# Substitutions in a nanobody against a cysteine rich repeat protein

The target was a cysteine rich repeat protein from Pseudomonadota, possibly a single domain of it. Its site consisted mostly of helices, with an adjoining loop, and mixed charged and hydrophobic side chains.

Target sequence: MTRFLFAVVPLVLLTSAASAQQQGRDACSRDASRFCRAHLSEGDQVVLACLKEHRSRLSKACQQTLADHGQ

Starting nanobody (VHH) sequence: EVQLVESGGGVVQPGGSLRLSCVASRISLSSSIMAWYRQTPGNQRDWLATILLDGSTNYADSVKGRFTVSRDNAKNTVYLQMNSLRPEDTALYYCRDIFAQYWGQGTLVTVSS

Backbone model:
């Protein structure tokens, strides 16, 4: 847990939250392409509902992203 | 929280064109699930278009063939190119990430002869 974890490097801390947000959004976009493509013509809120319906099959990062946004 | 800013609106004649911009801080728009909406006074916001990570797009029938979503990764910007504008396209235009809790200020497009 050391090495880096040791964030004697403030820069790492500054980028962590932004990187996690980006990783989660990327994961959900990939999962939507996999499971929800048929709903694109119905709008992004229908895509969101589709992601929630397929929650157990989504990547862990997307599952966490849904939870982080109250979904 | 992620902030998205719309710009590029203005006044144009019927048949004209405008390009709207959507810029974000703290996330990459090219990797988000992004959508464009518009709203006229007294009405709900209407979905217009969606773009995914792989560049796939879909459009509402009312704008299909006239509006095009694209992105410029170097500028972290998503665009809405609006061609063959009609008076009924007059509205306040918004972009959103699928997880946004709030609407931005929007950018006003007025199509008037």
């Amino acid at each position: 847990m050391t090495r880096f974890l040791f964030a004697v490097v403030p820069l790492v801390l500054l980028t962590s939250a932004a990187s996690a947000q980006q990783q989660g959004r990327d994961a959900c976009s990939r999962d939507a392409s996999r499971f929800c493509r048929a709903h694109l013509s119905e709008g992004d809120q229908v895509v969101l509902a589709c992601l929630k319906e397929h929650r157990s099959r989504l990547s862990k990062a997307c599952q966490q992203t849904l939870a982080d946004h109250g979904q | 929280e992620v902030q998205l800013v719309e710009s590029g609106g203005g006044v144009v004649q019927p048949g004209g064109s405008l390009r709207l911009s959507c810029v974000a801080s703290r996330i990459s728009l090219s990797s988000s699930i992004m959508a464009w909406y518009r709203q006229t006074p007294g009405n709900q916001r209407d979905w217009l278009a969606t773009i995914l990570l792989d560049g796939s797009t879909n459009y509402a029938d009312s704008v299909k063939g006239r509006f095009t979503v694209s992105r410029d990764n170097a500028k972290n910007t998503v665009y809405l190119q609006m061609n063959s504008l009609r008076p009924e396209d007059t509205a306040l235009y918004y972009c959103r990430d699928i997880f946004a809790q709030y609407w931005g200020q929007g950018t006003l497009v007025t199509v008037s002869s």

Every structure and binding outcome described here was computed, not measured. Numbering runs sequentially along each chain, without an antibody scheme. Each variant was built on the incumbent, the best design up to that point, and compared with it.

## I to L at position 33, D to T at position 97

Binder I33, in CDR1, rested against target S29, and binder D97, in CDR3, formed a salt bridge with target R25. With these substitutions, predicted binding got worse, and the incumbent stayed. The variant could not be placed reliably on the target. Losing the charge opposite R25 was a plausible cause, but the altered branching at position 33 could also have mattered.

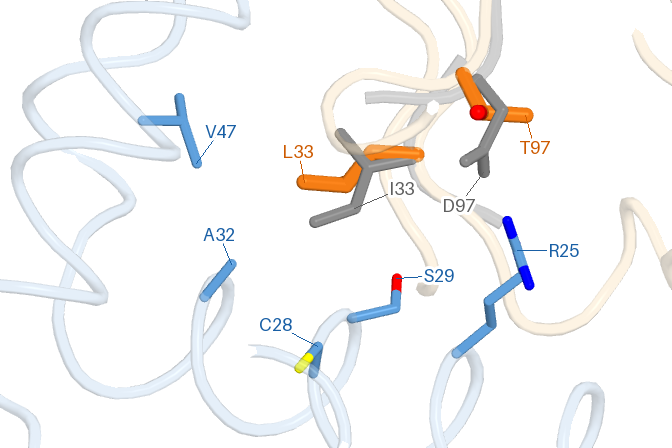
I to L at position 33 and D to T at position 97, laid onto the earlier pose near target R25 and S29, with old side chains gray, new ones orange and target residues blue. In every panel, a dashed line is a polar contact in that particular model; a bond that most other predictions lack is treated as absent in the text.

## R to N at position 26, T to Q at position 50

Binder R26, in CDR1, grazed target A18 and Q21, while binder T50, in CDR2, grazed target L40, G43 and D44. For this variant, predicted association was on par with the incumbent, which was retained. Binder N26 still brushed A18, and Q50 hydrogen-bonded to the target backbone at L40 and D44. Elsewhere, binder L52 lost target S33, and binder D54 and S56 lost target R37, so gains and losses may have cancelled.

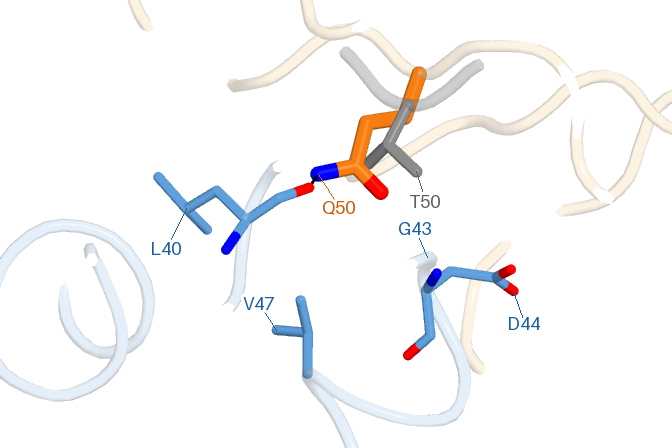
T to Q at position 50, with target L40, G43, D44 and V47.

## L to V at position 29, A to S at position 100

Neither binder L29, in CDR1, nor A100, in CDR3, touched the target consistently. With this pair, modelled association improved, and the variant became the incumbent. The new residues made no steady contact either, and the salt bridge and hydrogen bond from binder D54 and S56 to target R37 disappeared. The contacts did not explain the gain, though they suggested that R37 was dispensable.

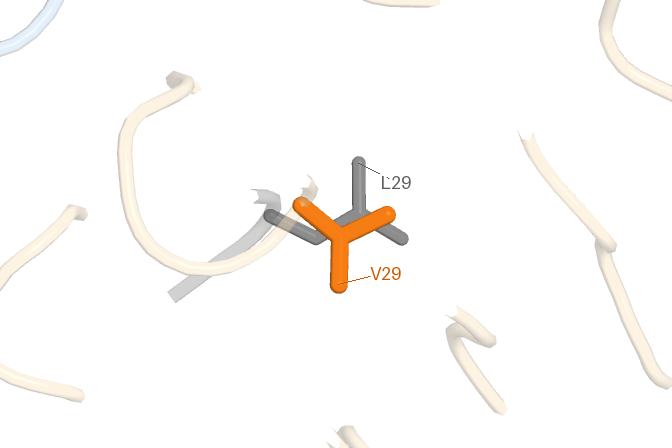
L to V at position 29, with no target residue near enough to draw.

## I to D at position 98

Binder I98, in CDR3, lay against target D44, V47 and L48 and made a backbone hydrogen bond with Q45. Calculations indicated that aspartate here strongly disfavored complex formation, and it was dropped. No dependable pose emerged. The substitution probably cost hydrophobic packing while forcing a negative charge next to the acidic D44.

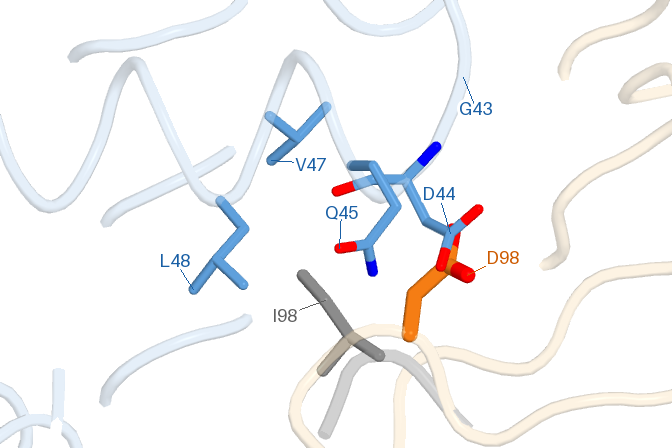
I to D at position 98, laid onto the earlier pose near target D44, V47 and L48.

## I to R at position 27, L to Q at position 52

Binder I27, in CDR1, packed against target R25, and binder L52, in CDR2, against target L40. Predicted binding got much worse with these substitutions, and the incumbent stood. The variant's placement was uncertain. Arginine could have repelled R25, and glutamine would be a poorer partner for the nonpolar L40, but the two effects could not be separated.

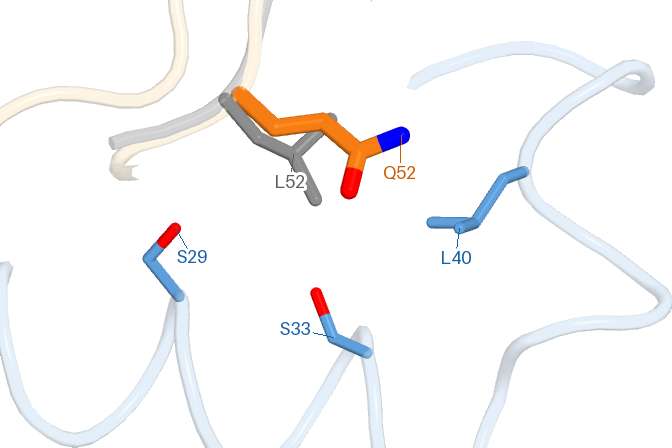
L to Q at position 52, laid onto the earlier pose near target S29, S33 and L40.

## R to T at position 26, N to Y at position 58

Binder R26 now only brushed target Q22, while binder N58, in CDR2, contacted target L40 and S41. For the binder carrying both substitutions, predicted association was favored over the incumbent, which it replaced. Binder T26 had no steady contact, and Y58 lay against L40. An aromatic ring may have covered that leucine better than a small amide, although removing the arginine could also have helped.

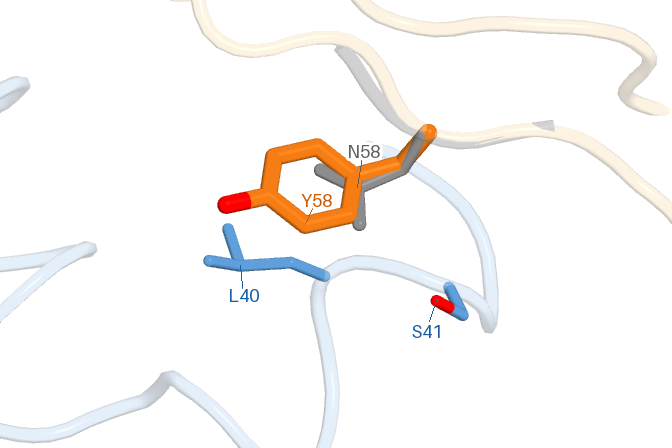
N to Y at position 58, with target L40 and S41.

## S to D at position 31

Binder S31, in CDR1, lightly touched target Q22, R25 and D26. With aspartate there, modelled association deteriorated, so serine was kept. Binder D31 packed against Q22 and made a backbone hydrogen bond with R25, but no salt bridge, and binder L53 lost its packing against target S29. A carboxylate near target D26 may have been unfavorable enough to shift the neighboring loops.

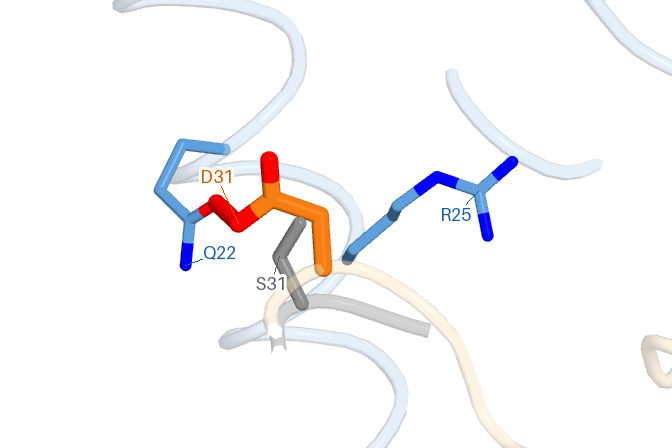
S to D at position 31, with the old binder laid onto the new pose near target Q22 and R25.

## S to N at position 56

Binder S56, in CDR2, no longer had a steady partner on the target. Calculations indicated that asparagine was about neutral toward complex formation, and the incumbent remained. Binder N56 found no partner either, as might be expected of a polar exchange outside the interface.

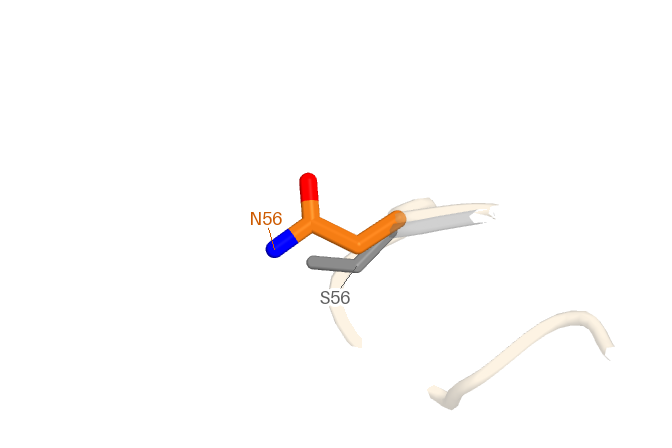
S to N at position 56, with no target residue near enough to draw.

## T to Y at position 50, F to N at position 99

Binder T50 grazed target D44, whereas binder F99, in CDR3, sat among target R25, L48, T65, L66 and H69. Predicted binding became much worse, and the pair was discarded. No trustworthy complex was obtained. Asparagine probably could not fill the largely hydrophobic space that the ring had occupied, though a bulky tyrosine at position 50 might also have crowded the interface.

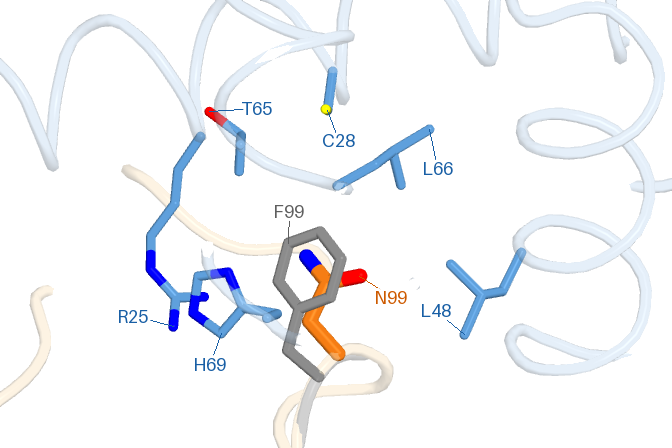
F to N at position 99, laid onto the earlier pose near target R25, L48, T65, L66 and H69.

## L to V at position 53

Binder L53, in CDR2, packed against target D26 and S29 and made a backbone hydrogen bond with S29. With valine, predicted association was strongly favored over the incumbent, and this variant took its place. Binder V53 kept the same contacts, so they did not account for the gain. The shorter, beta-branched side chain may have fitted the target helix more snugly or steadied its own loop.

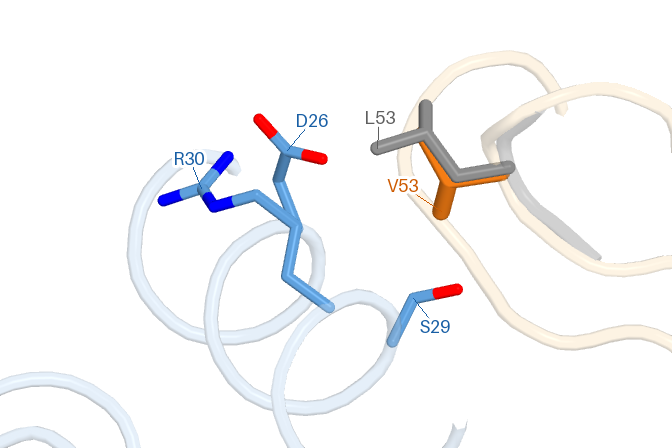
L to V at position 53, with target D26, S29 and R30.

## S to L at position 28, I to K at position 33

In CDR1, binder S28 touched target Q22, and binder I33 touched target S29. With these substitutions, modelled association deteriorated sharply, and neither was kept. Binder L28 packed against Q22 and added a backbone hydrogen bond, while K33 reached target V47 and formed a salt bridge with D44. Despite some further new contacts, binder A35 lost target D44, I98 lost its hydrogen bond to target Q45, and F99 lost target L48. The lysine may have gained its charge pair by disturbing the central packing, although it was not tested alone.

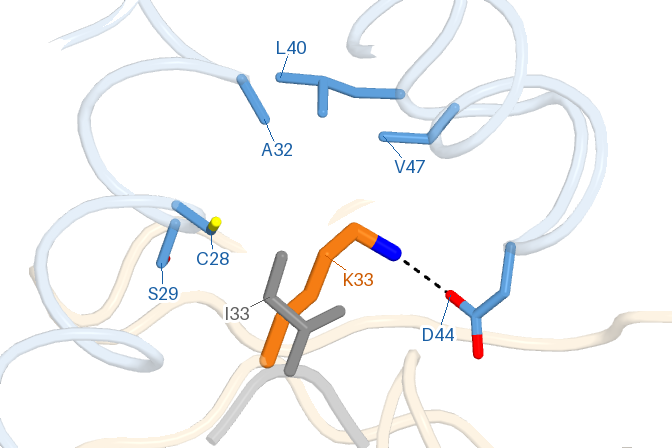
I to K at position 33, with target S29, D44 and V47.

## S to Q at position 28

Binder S28 rested against target Q22. Calculations indicated that glutamine was roughly neutral toward complex formation, and serine stayed. Binder Q28 touched the same residue, suggesting that the position had room for a longer side chain but gained little from it.

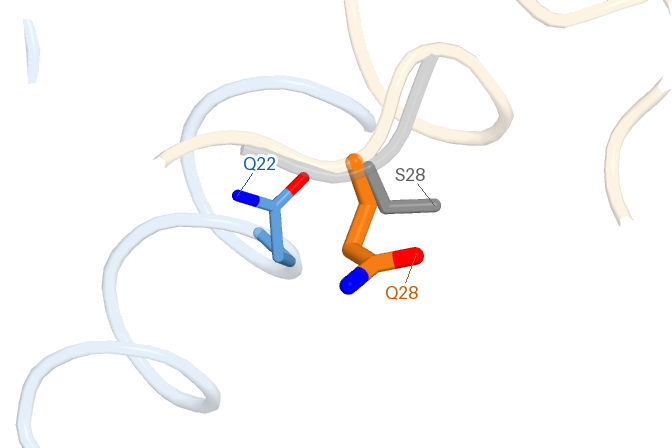
S to Q at position 28, with target Q22.

## S to G at position 32, Y to R at position 58

Binder S32, in CDR1, skimmed target R25, and binder Y58 covered target L40. Predicted binding got much worse, leaving the incumbent in place. Binder G32 made backbone hydrogen bonds with target D26 and S29, while binder S31 lost its own to D26. Binder R58 touched target L40 and S41 but came close to the positive R37. Repulsion there, or a loop loosened by glycine, may have outweighed the contacts gained.

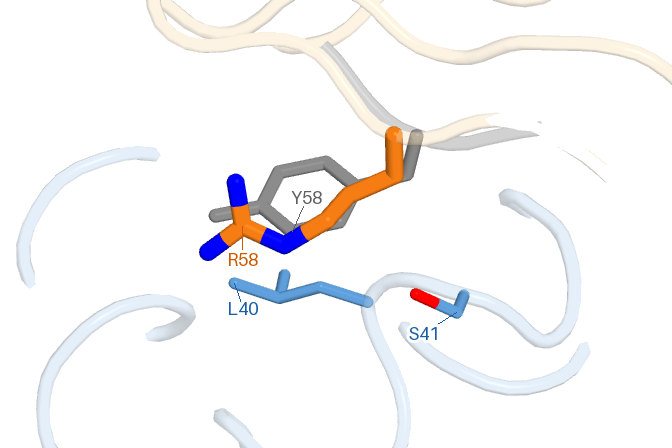
Y to R at position 58, with target L40 and S41.

## T to P at position 50, Y to T at position 58

Binder T50 lightly touched target G43 and D44, and binder Y58 lay against target L40. For this variant, predicted association was strongly disfavored relative to the incumbent, and it was set aside. Both new residues contacted L40, T58 also reached target S41, and CDR1 gained contacts. However, binder A35, W47 and I98 lost interactions with target D44, E42 and Q45, respectively. Proline may have distorted its strand, and threonine offered less surface than tyrosine.

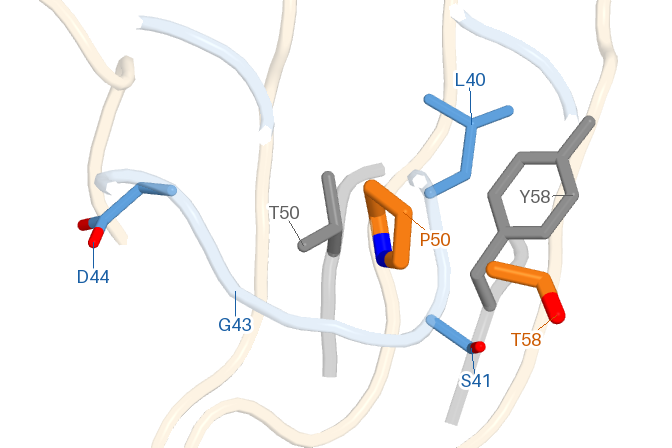
T to P at position 50 and Y to T at position 58, with target L40, S41, G43 and D44.

## Y to M at position 58, D to Y at position 97

Binder Y58 packed against target L40, and binder D97 paired with target R25. With these substitutions, modelled association weakened, and the incumbent held. Binder M58 touched target L40 and S41, and Y97 lay against R25 without the charge pairing. A new salt bridge from binder R96 to target D44 apparently did not compensate. As with threonine at position 97, the lost charge was a likely cause, but again a second substitution clouded the attribution.

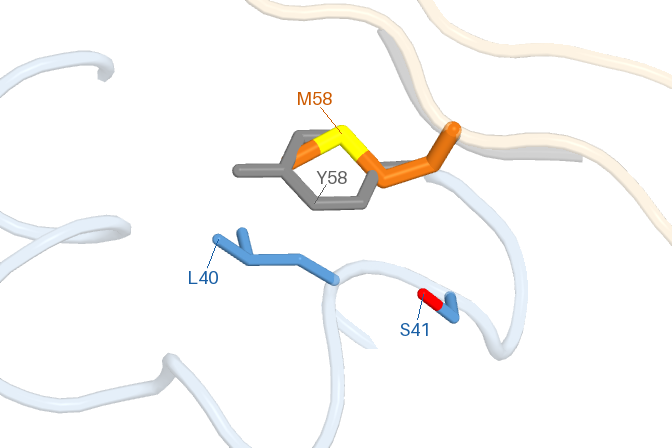
Y to M at position 58, with target L40 and S41.

## L to F at position 52

Binder L52 packed against target L40. Calculations indicated that phenylalanine was about neutral toward complex formation, so leucine was retained. Binder F52 reached target V47 as well as L40, and binder Y58 gained target S41. The position seemed to accept a larger hydrophobic group without profiting from the extra contact.

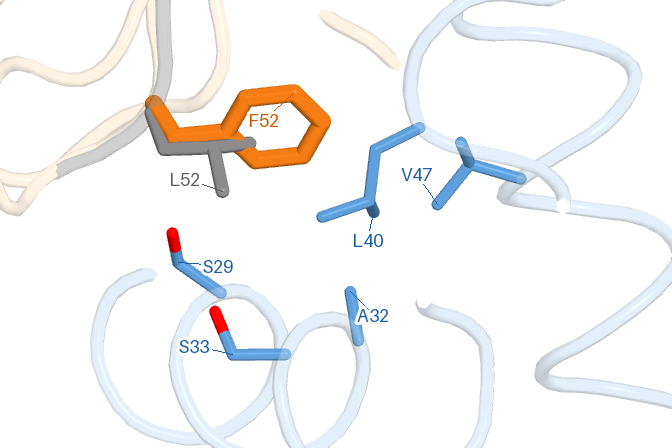
L to F at position 52, with target S33, L40 and V47.

## The final design and the target's preferences

The best design carried R to T at position 26, L to V at position 29, L to V at position 53, N to Y at position 58 and A to S at position 100. It had a confidently modelled interface and was predicted to bind far better than the starting nanobody.

Final sequence: EVQLVESGGGVVQPGGSLRLSCVASTISVSSSIMAWYRQTPGNQRDWLATILVDGSTYYADSVKGRFTVSRDNAKNTVYLQMNSLRPEDTALYYCRDIFSQYWGQGTLVTVSS

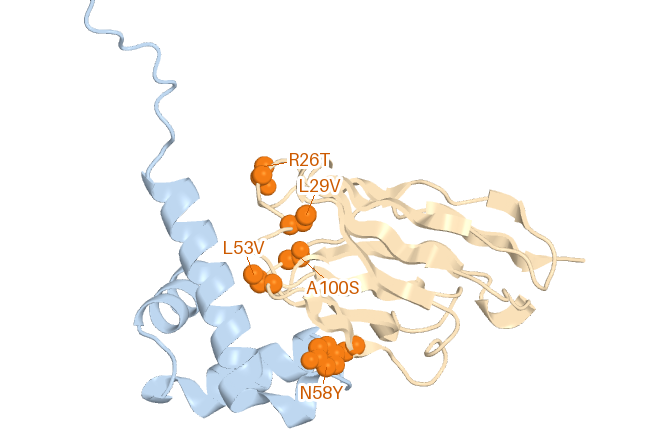
The final complex, with the target pale blue, the binder pale orange and side chains that differ from the start as orange spheres.

The predictions favored a hydrophobic CDR3, with binder I98 against target D44 and L48 and binder F99 among target L48, T65, L66 and H69, next to an acidic residue at binder position 97 to pair with target R25. In CDR2, they favored a compact valine at position 53 against target D26 and S29, with leucine or phenylalanine at 52 and tyrosine at 58 covering target L40. Binder I33 and the framework residues Y37 and W47 completed the interface, the latter two along target S41 to D44, though they were never varied. Binder positions 28 and 56 tolerated the polar exchanges tried.

The predictions argued most directly against aspartate at binder positions 98 and 31, each near an acidic target residue. Paired substitutions suggested, less firmly, avoiding small polar residues at 99, tyrosine or proline at 50, and positive charges at 27, 33 and 58. Added hydrogen bonds and salt bridges brought no predicted benefit in variants that lost the existing packing around target D44 and L48.